Nanobody mutations against Mytilus K14165

The target was K14165 from Mytilus, possibly a single domain of the protein: MSFVSQFAQLTDFLYLSSAFAITRERLLDFRITHIINCTLEAPSPNELEIKTTFLQIGDNPQSRLDEYFDKVADEINDVVMQGGNVLVHCLGGVSRSSTICIAYLMKHKKMKLKEAHDFVKSKRRIIRPNIGFWEQLVNYERKLFGSNTVNLIETSTGLIPDIYSDQTKNML

The starting nanobody, numbered sequentially along its chain rather than by an antibody scheme, was: EVQLVESGGGLVQAGGSLRLSCAASGSTISNSIVGWYRQAPGKQRVVVASIVPDGWTSYSNSVKGRFTISRDNAKNTVYLQMNSLKPEDTAVYYCWLFTETLRDYWGQGTQVTVSS

Predicted structure:
Amino acid sequence: MSFVSQFAQLTDFLYLSSAFAITRERLLDFRITHIINCTLEAPSPNELEIKTTFLQIGDNPQSRLDEYFDKVADEINDVVMQGGNVLVHCLGGVSRSSTICIAYLMKHKKMKLKEAHDFVKSKRRIIRPNIGFWEQLVNYERKLFGSNTVNLIETSTGLIPDIYSDQTKNML
Amino acid sequence: EVQLVESGGGLVQAGGSLRLSCAASGSTISNSIVGWYRQAPGKQRVVVASIVPDGWTSYSNSVKGRFTISRDNAKNTVYLQMNSLKPEDTAVYYCWLFTETLRDYWGQGTQVTVSS
């Protein structure tokens, strides 16, 4: 019911959540074999034989999450090819972890940025990458596909992605 | 309203120990992520230690083995035991609480000064 407790299933093997959703019972129930921890501030389990990759990154526009896009997207893909299940999380499951999931979908499922974002948002309604991560995703889309489905636009309150032009639908 | 009140800071010689306490009211720490940040003069506030409801803990590399985070759910209080203190541990230490509504709250901060 609550977004805080949701393990959002993005694919047969890929999950997105906040740090709050991570319990021993849920990790076992969902057969999670790998965790991508996109925080400096949230602990990971150390007694469940789950492999954890730490992207020790803060949730601010200056953080260079794009340095991880290829490496982590490939890691997720490799885990799937070996039959594993991956949980990607940050503190709130809103900005850092959703950005990583979008990058994976773009690289390995060949989804363009608008499609990948809309897909993840359909599974977890509260996602909202920060503006720096949007810039990084826009650049990544151009790298992968040679064109863009999302552009950044200037507004009175700052730079936003054009898909957010209807602000009444955003939770935050 | 959620309030976090730190105590236990002060001046201590290098190699000494301090125990910080953070009493929470208006929210229950047992179902929250709680932790300690610190801010040295002229630097950004950074995480030092944290604990999740299931009891898993995390520490920054600079304090591993020297600092221990713990909590007493019955007293709604989180602690930071700081041993083998170094001058570089000098900072304002902030209690931090992150609730299931995805909101964070901060204490007023307590000064820790470690003299050589």

Every structure and binding outcome here was computed, and none was measured by experiment.

The first variant made E100W in the nanobody's CDR3, where the glutamate lay against target V4. It ranked lower than the starting design. The tryptophan met target S2 and S5 instead, so a large ring may have been a poor match for these small polar residues.

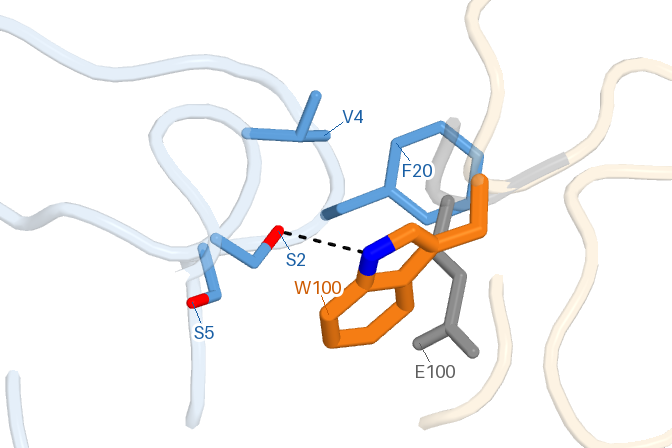
Binder mutation E100W near target S2, V4, S5 and F20, with the old side chain gray, the new one orange and target residues blue. Here and below, any dashes link polar atoms that lie close in one sampled model; the text follows the consensus of the predictions, so the two can differ.

T57V changed a CDR2 threonine that only grazed target P43. The variant scored level with the starting design. Valine, similar in shape, grazed P43 too, suggesting that the threonine hydroxyl contributed little.

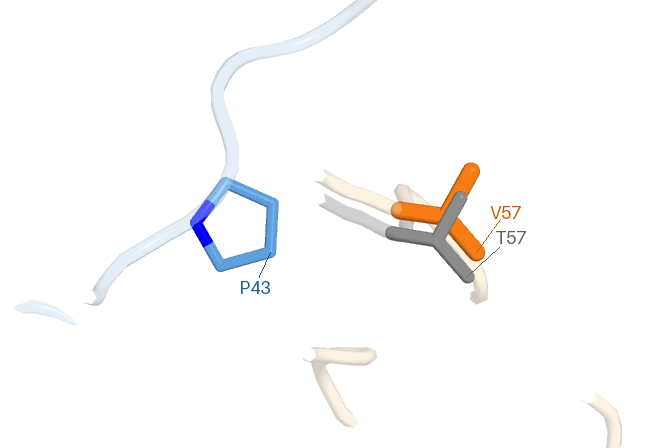
Binder mutation T57V beside target P43.

F98Y added a hydroxyl to a CDR3 ring that rested on target F20 and L91. The ranking was essentially unchanged. Tyrosine kept both hydrophobic partners, and binder D54 gained a backbone hydrogen bond and a salt bridge to target R24, with no net predicted benefit.

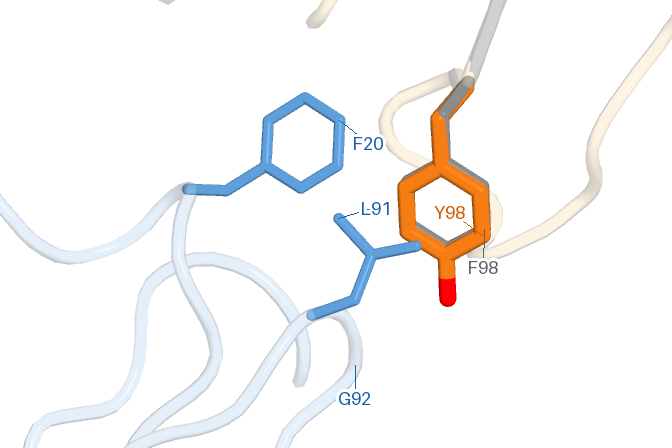
Binder mutation F98Y with target F20, L91 and G92.

D54A removed a CDR2 carboxylate that contacted target T23 and hydrogen-bonded to the backbone of R24. This variant scored above the starting design and became the working design. Alanine merely brushed target I22, so new contacts did not explain the gain. Possibly the aspartate had cost more in shed water than its hydrogen bond repaid.

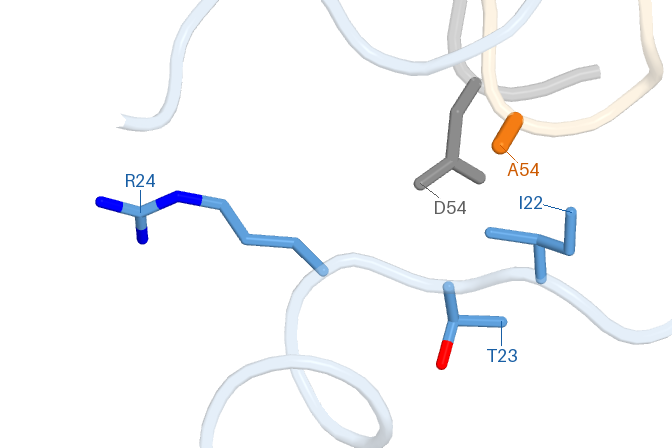
Binder mutation D54A near target I22, T23 and R24.

V52L, W56I and T57R came together in CDR2. V52 had rested on target P43, W56 had spanned I22, T23 and P45, and T57 had skimmed P43. The combination ranked lower than the working design. L52 shifted to I22, I56 retained only P45, and R57 found no lasting partner. Binder I33 gained target A19, while binder V47 lost E41. Losing the broad tryptophan surface was a plausible cause, though it was not tested alone.

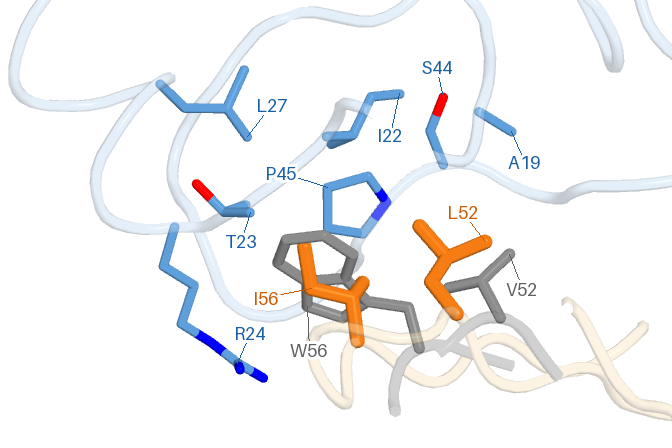
Binder mutations W56I and V52L near target A19, I22, T23, R24 and P45.

The next variant combined N31M, W96H and T99W. Binder N31 and T99 were at the fringe of target F20, whereas W96 in CDR3 lay against E41 and L91. It scored far below the working design. M31 and W99 stayed peripheral, H96 held no consistent contact, and binder E100 lost a contact it had made with F20. The smaller, more polar histidine probably could not replace the tryptophan, although the other mutations may have contributed.

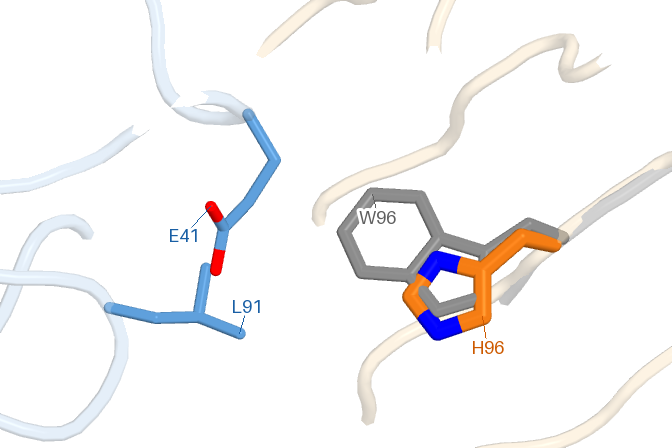
Binder mutation W96H with target E41 and L91.

S32G, F98D and L102Q altered a CDR1 serine marginally touching target F20, the ring on F20 and L91, and a CDR3 leucine against V4. The result ranked far lower, and the complex could not be modelled reliably. Polar replacements for two hydrophobic side chains likely suited this nonpolar surface poorly, but individual effects could not be separated.

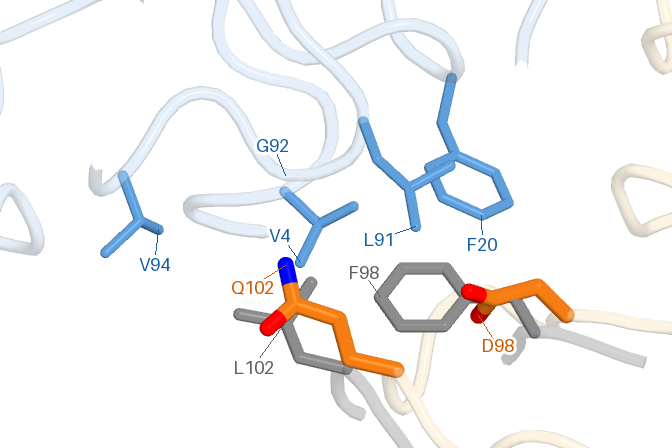
Binder mutations F98D and L102Q near target V4, F20, L91 and V94.

I33N, V52M and T57R were applied together. I33 in CDR1 had contacted target F20 and L91, V52 had met P43, and T57 had only skirted it. This set fell far below the working design. N33 kept L91 and hydrogen-bonded to the E41 backbone but left F20. M52 reached A19, F20 and P43, R57 stayed marginal, and binder W56 lost T23. The added contacts may not have compensated for placing a polar amide in a hydrophobic patch.

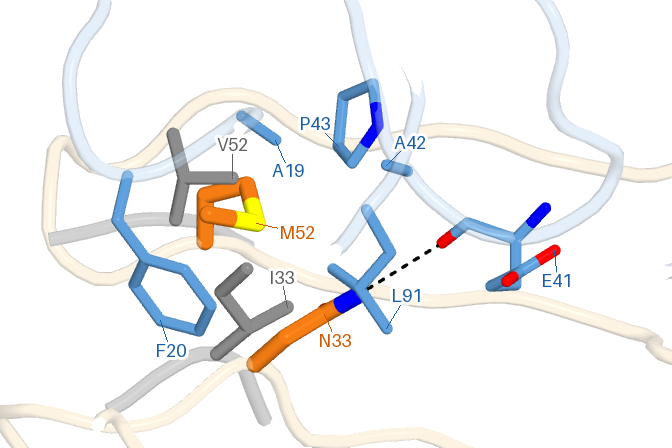
Binder mutations I33N and V52M with target A19, F20, E41, P43 and L91.

S50Y replaced the CDR2 serine that hydrogen-bonded to the backbone of target E41. The variant ranked far lower. No dependable binding arrangement emerged, plausibly because a ring could not fit where the short hydroxyl side chain had reached the backbone.

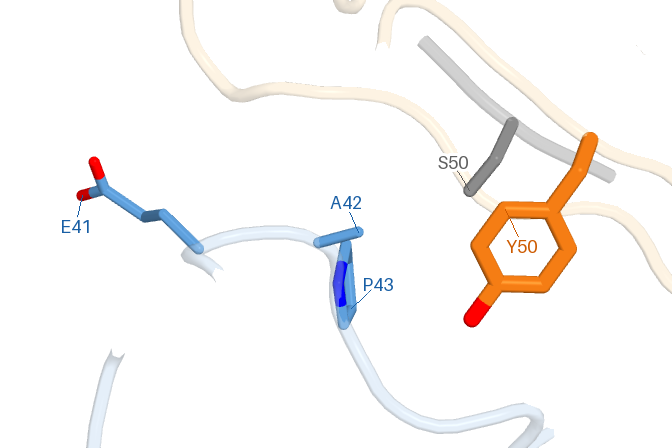
Binder mutation S50Y near target E41, A42 and P43.

S50D put a carboxylate at the same position, in place of the serine bonded to the E41 backbone. It scored far below the working design, again without a trustworthy modelled complex. Aspartate cannot normally donate a hydrogen bond and might repel E41. Together, these variants suggested a need for a small, neutral hydrogen-bonding group.

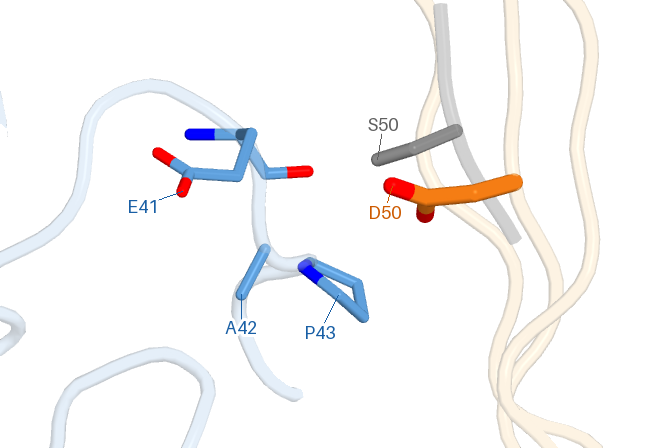
Binder mutation S50D near target E41, A42 and P43.

I33L, P53N and S58N changed the isoleucine on target F20 and L91, a CDR2 proline on F20, and a CDR2 serine on P43. The variant ranked about even with the working design and was not kept. L33 contacted A42, P43 and L91, while N58 met A42 and P43 and hydrogen-bonded to the L40 backbone. N53 had no stable contact, and binder E100 lost F20. Gains around target P43 may have offset losses at F20.

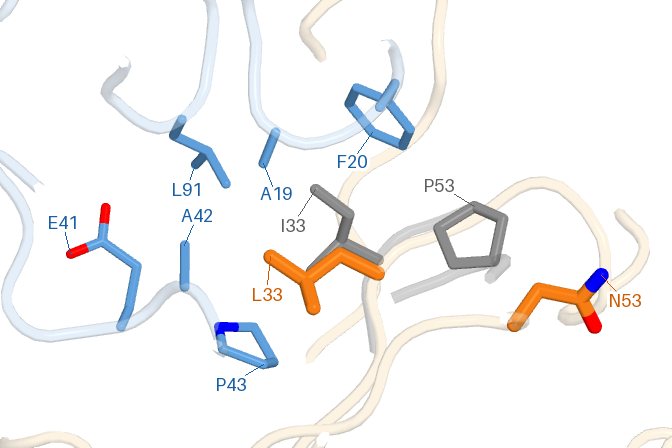
Binder mutations I33L and P53N with target F20, A42, P43 and L91.

N31W, S58F and L102V involved the asparagine at the edge of target F20, the serine on P43 and the leucine on V4. Together they scored far below the working design. W31 remained peripheral, F58 lay against A42 and P43, and V102 kept V4. The contacts did not explain the drop, although crowding at position 58 was one possibility.

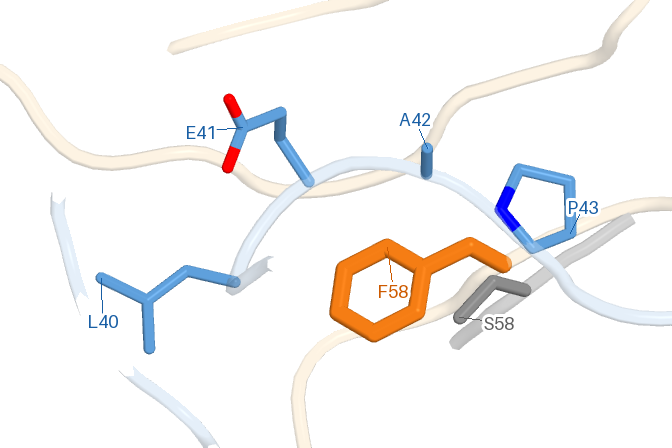
Binder mutation S58F beside target L40, E41, A42 and P43.

W96E alone exchanged the tryptophan on target E41 and L91 for glutamate. It ranked far lower. E96 made no persistent contact, though binder I33 picked up target A19. Since histidine had also lost these partners, the position appeared to need a large nonpolar surface, and a negative charge near E41 may have added a penalty.

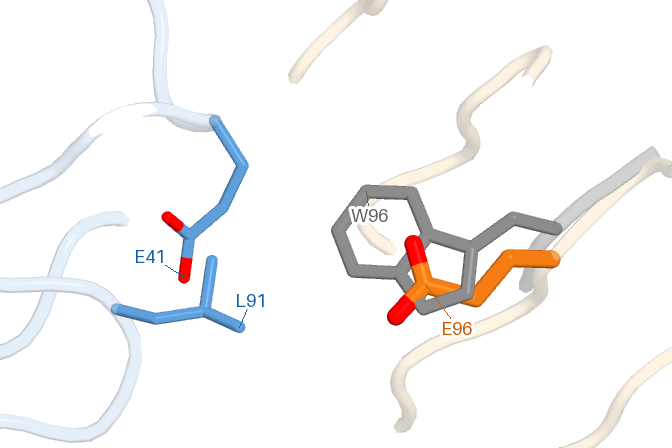
Binder mutation W96E with target E41 and L91.

N31D, S58G and E100L changed the asparagine grazing target F20, the serine on P43, and the glutamate then touching V4 and F20. This variant scored above the working design and replaced it, with A54 retained. D31 stayed at the fringe of F20, G58 only brushed P43, and L100 rested on F20 without V4. Leucine might suit that aromatic neighbour better than a charge, and glycine might ease the approach to P43, but no mutation could be credited individually.

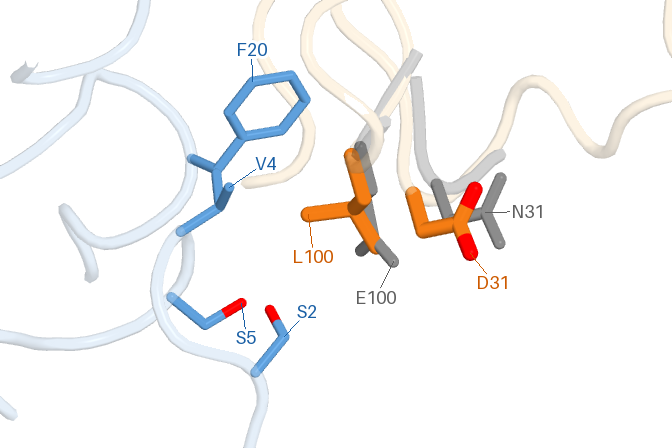
Binder mutations E100L and N31D near target S2, V4, S5 and F20.

G58E placed a glutamate where the new glycine had lightly touched target P43. The variant ranked far lower than the updated working design. Yet E58 and binder S50 both gained contact with P43, and binder W56 hydrogen-bonded to E47. The contacts thus did not account for the decline, which might reflect extra bulk or an acid near a target loop already carrying E41 and E47.

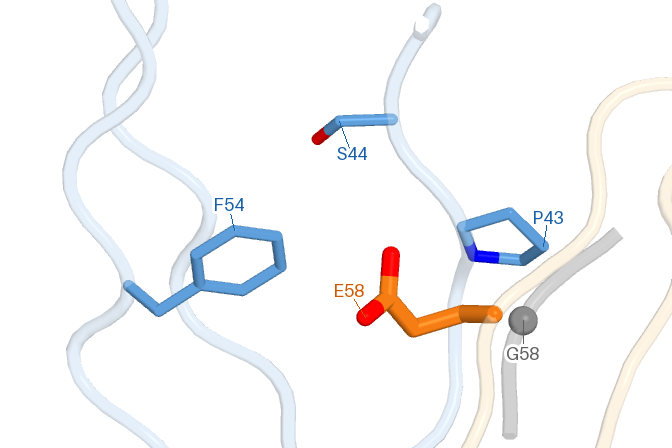
Binder mutation G58E near target P43, S44 and F54.

T57Y, G58E and F98I altered the two residues skimming target P43 and the ring on F20 and L91. The combination scored far below the working design. Y57 formed a backbone hydrogen bond to N46, E58 met P43, and I98 kept both partners. Binder L102 gained G92, while binder I33 lost L91. Because G58E alone had caused a large drop, little could be concluded about the other two.

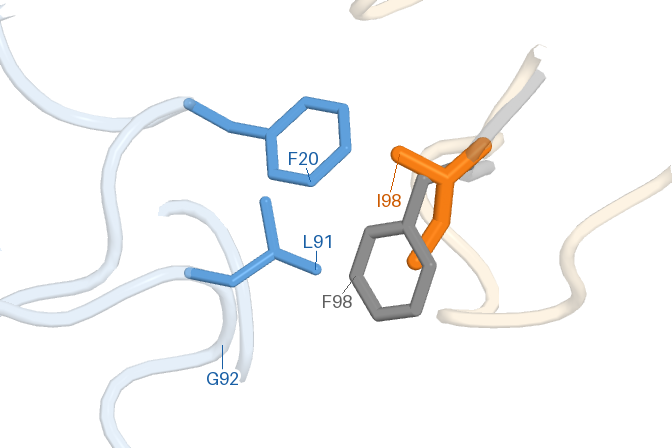
Binder mutation F98I with target F20, L91 and G92.

S50K, W56F and F98L replaced the serine bonded to the target E41 backbone, the tryptophan across I22, T23, R24 and P45, and the ring on F20 and L91. This variant ranked far lower. K50 lost the hydrogen bond and only grazed E41 and L91, F56 covered I22, P43, S44 and P45, and L98 kept only F20. Binder I33 lost L91, W96 lost E41 and L91, and L102 gained G92. The result fitted the earlier sensitivity of position 50, though weakened coverage of L91 could also have mattered.

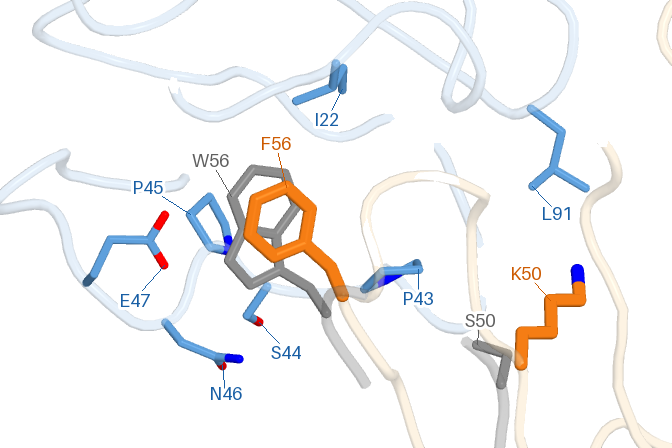
Binder mutations W56F and S50K near target I22, P43, P45 and L91.

The best design overall carried N31D, D54A, S58G and E100L, and ranked far higher than the start, with a confidently predicted interface: EVQLVESGGGLVQAGGSLRLSCAASGSTISDSIVGWYRQAPGKQRVVVASIVPAGWTGYSNSVKGRFTISRDNAKNTVYLQMNSLKPEDTAVYYCWLFTLTLRDYWGQGTQVTVSS

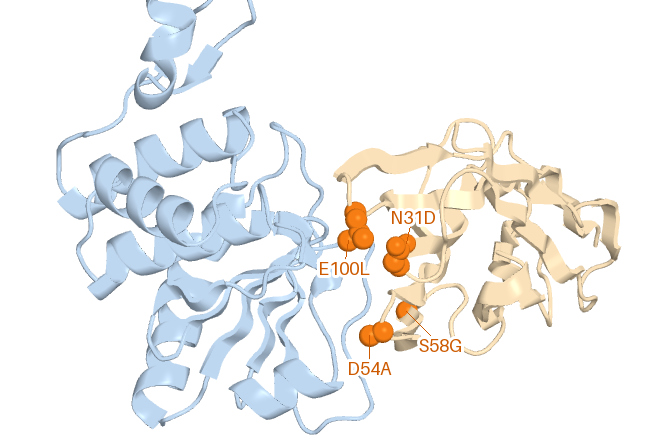
The whole final complex, with the target pale blue, the binder pale orange and side chains that differ from the start as orange spheres.

The predictions favored hydrophobic coverage of target F20 and L91, shared among binder I33, P53, W96, F98 and L100, with tyrosine tolerated at 98. Along the target's L40 to P43 loop, they favored a small hydroxyl at binder 50 for the E41 backbone and a large aromatic at 96, with V47 and V52 supplying compact nonpolar contacts. Binder W56 across target I22, T23, R24 and P45, and L102 on V4, completed the modelled interface, although neither was mutated alone. Alanine was preferred to aspartate at binder 54 and, less certainly, small neutral residues at 58. The clearest things to avoid were acids at binder 50, 58 and 96, and bulky rings at 50 and 100. Extra hydrogen bonds or contacts were not in themselves a guide to better predicted binding.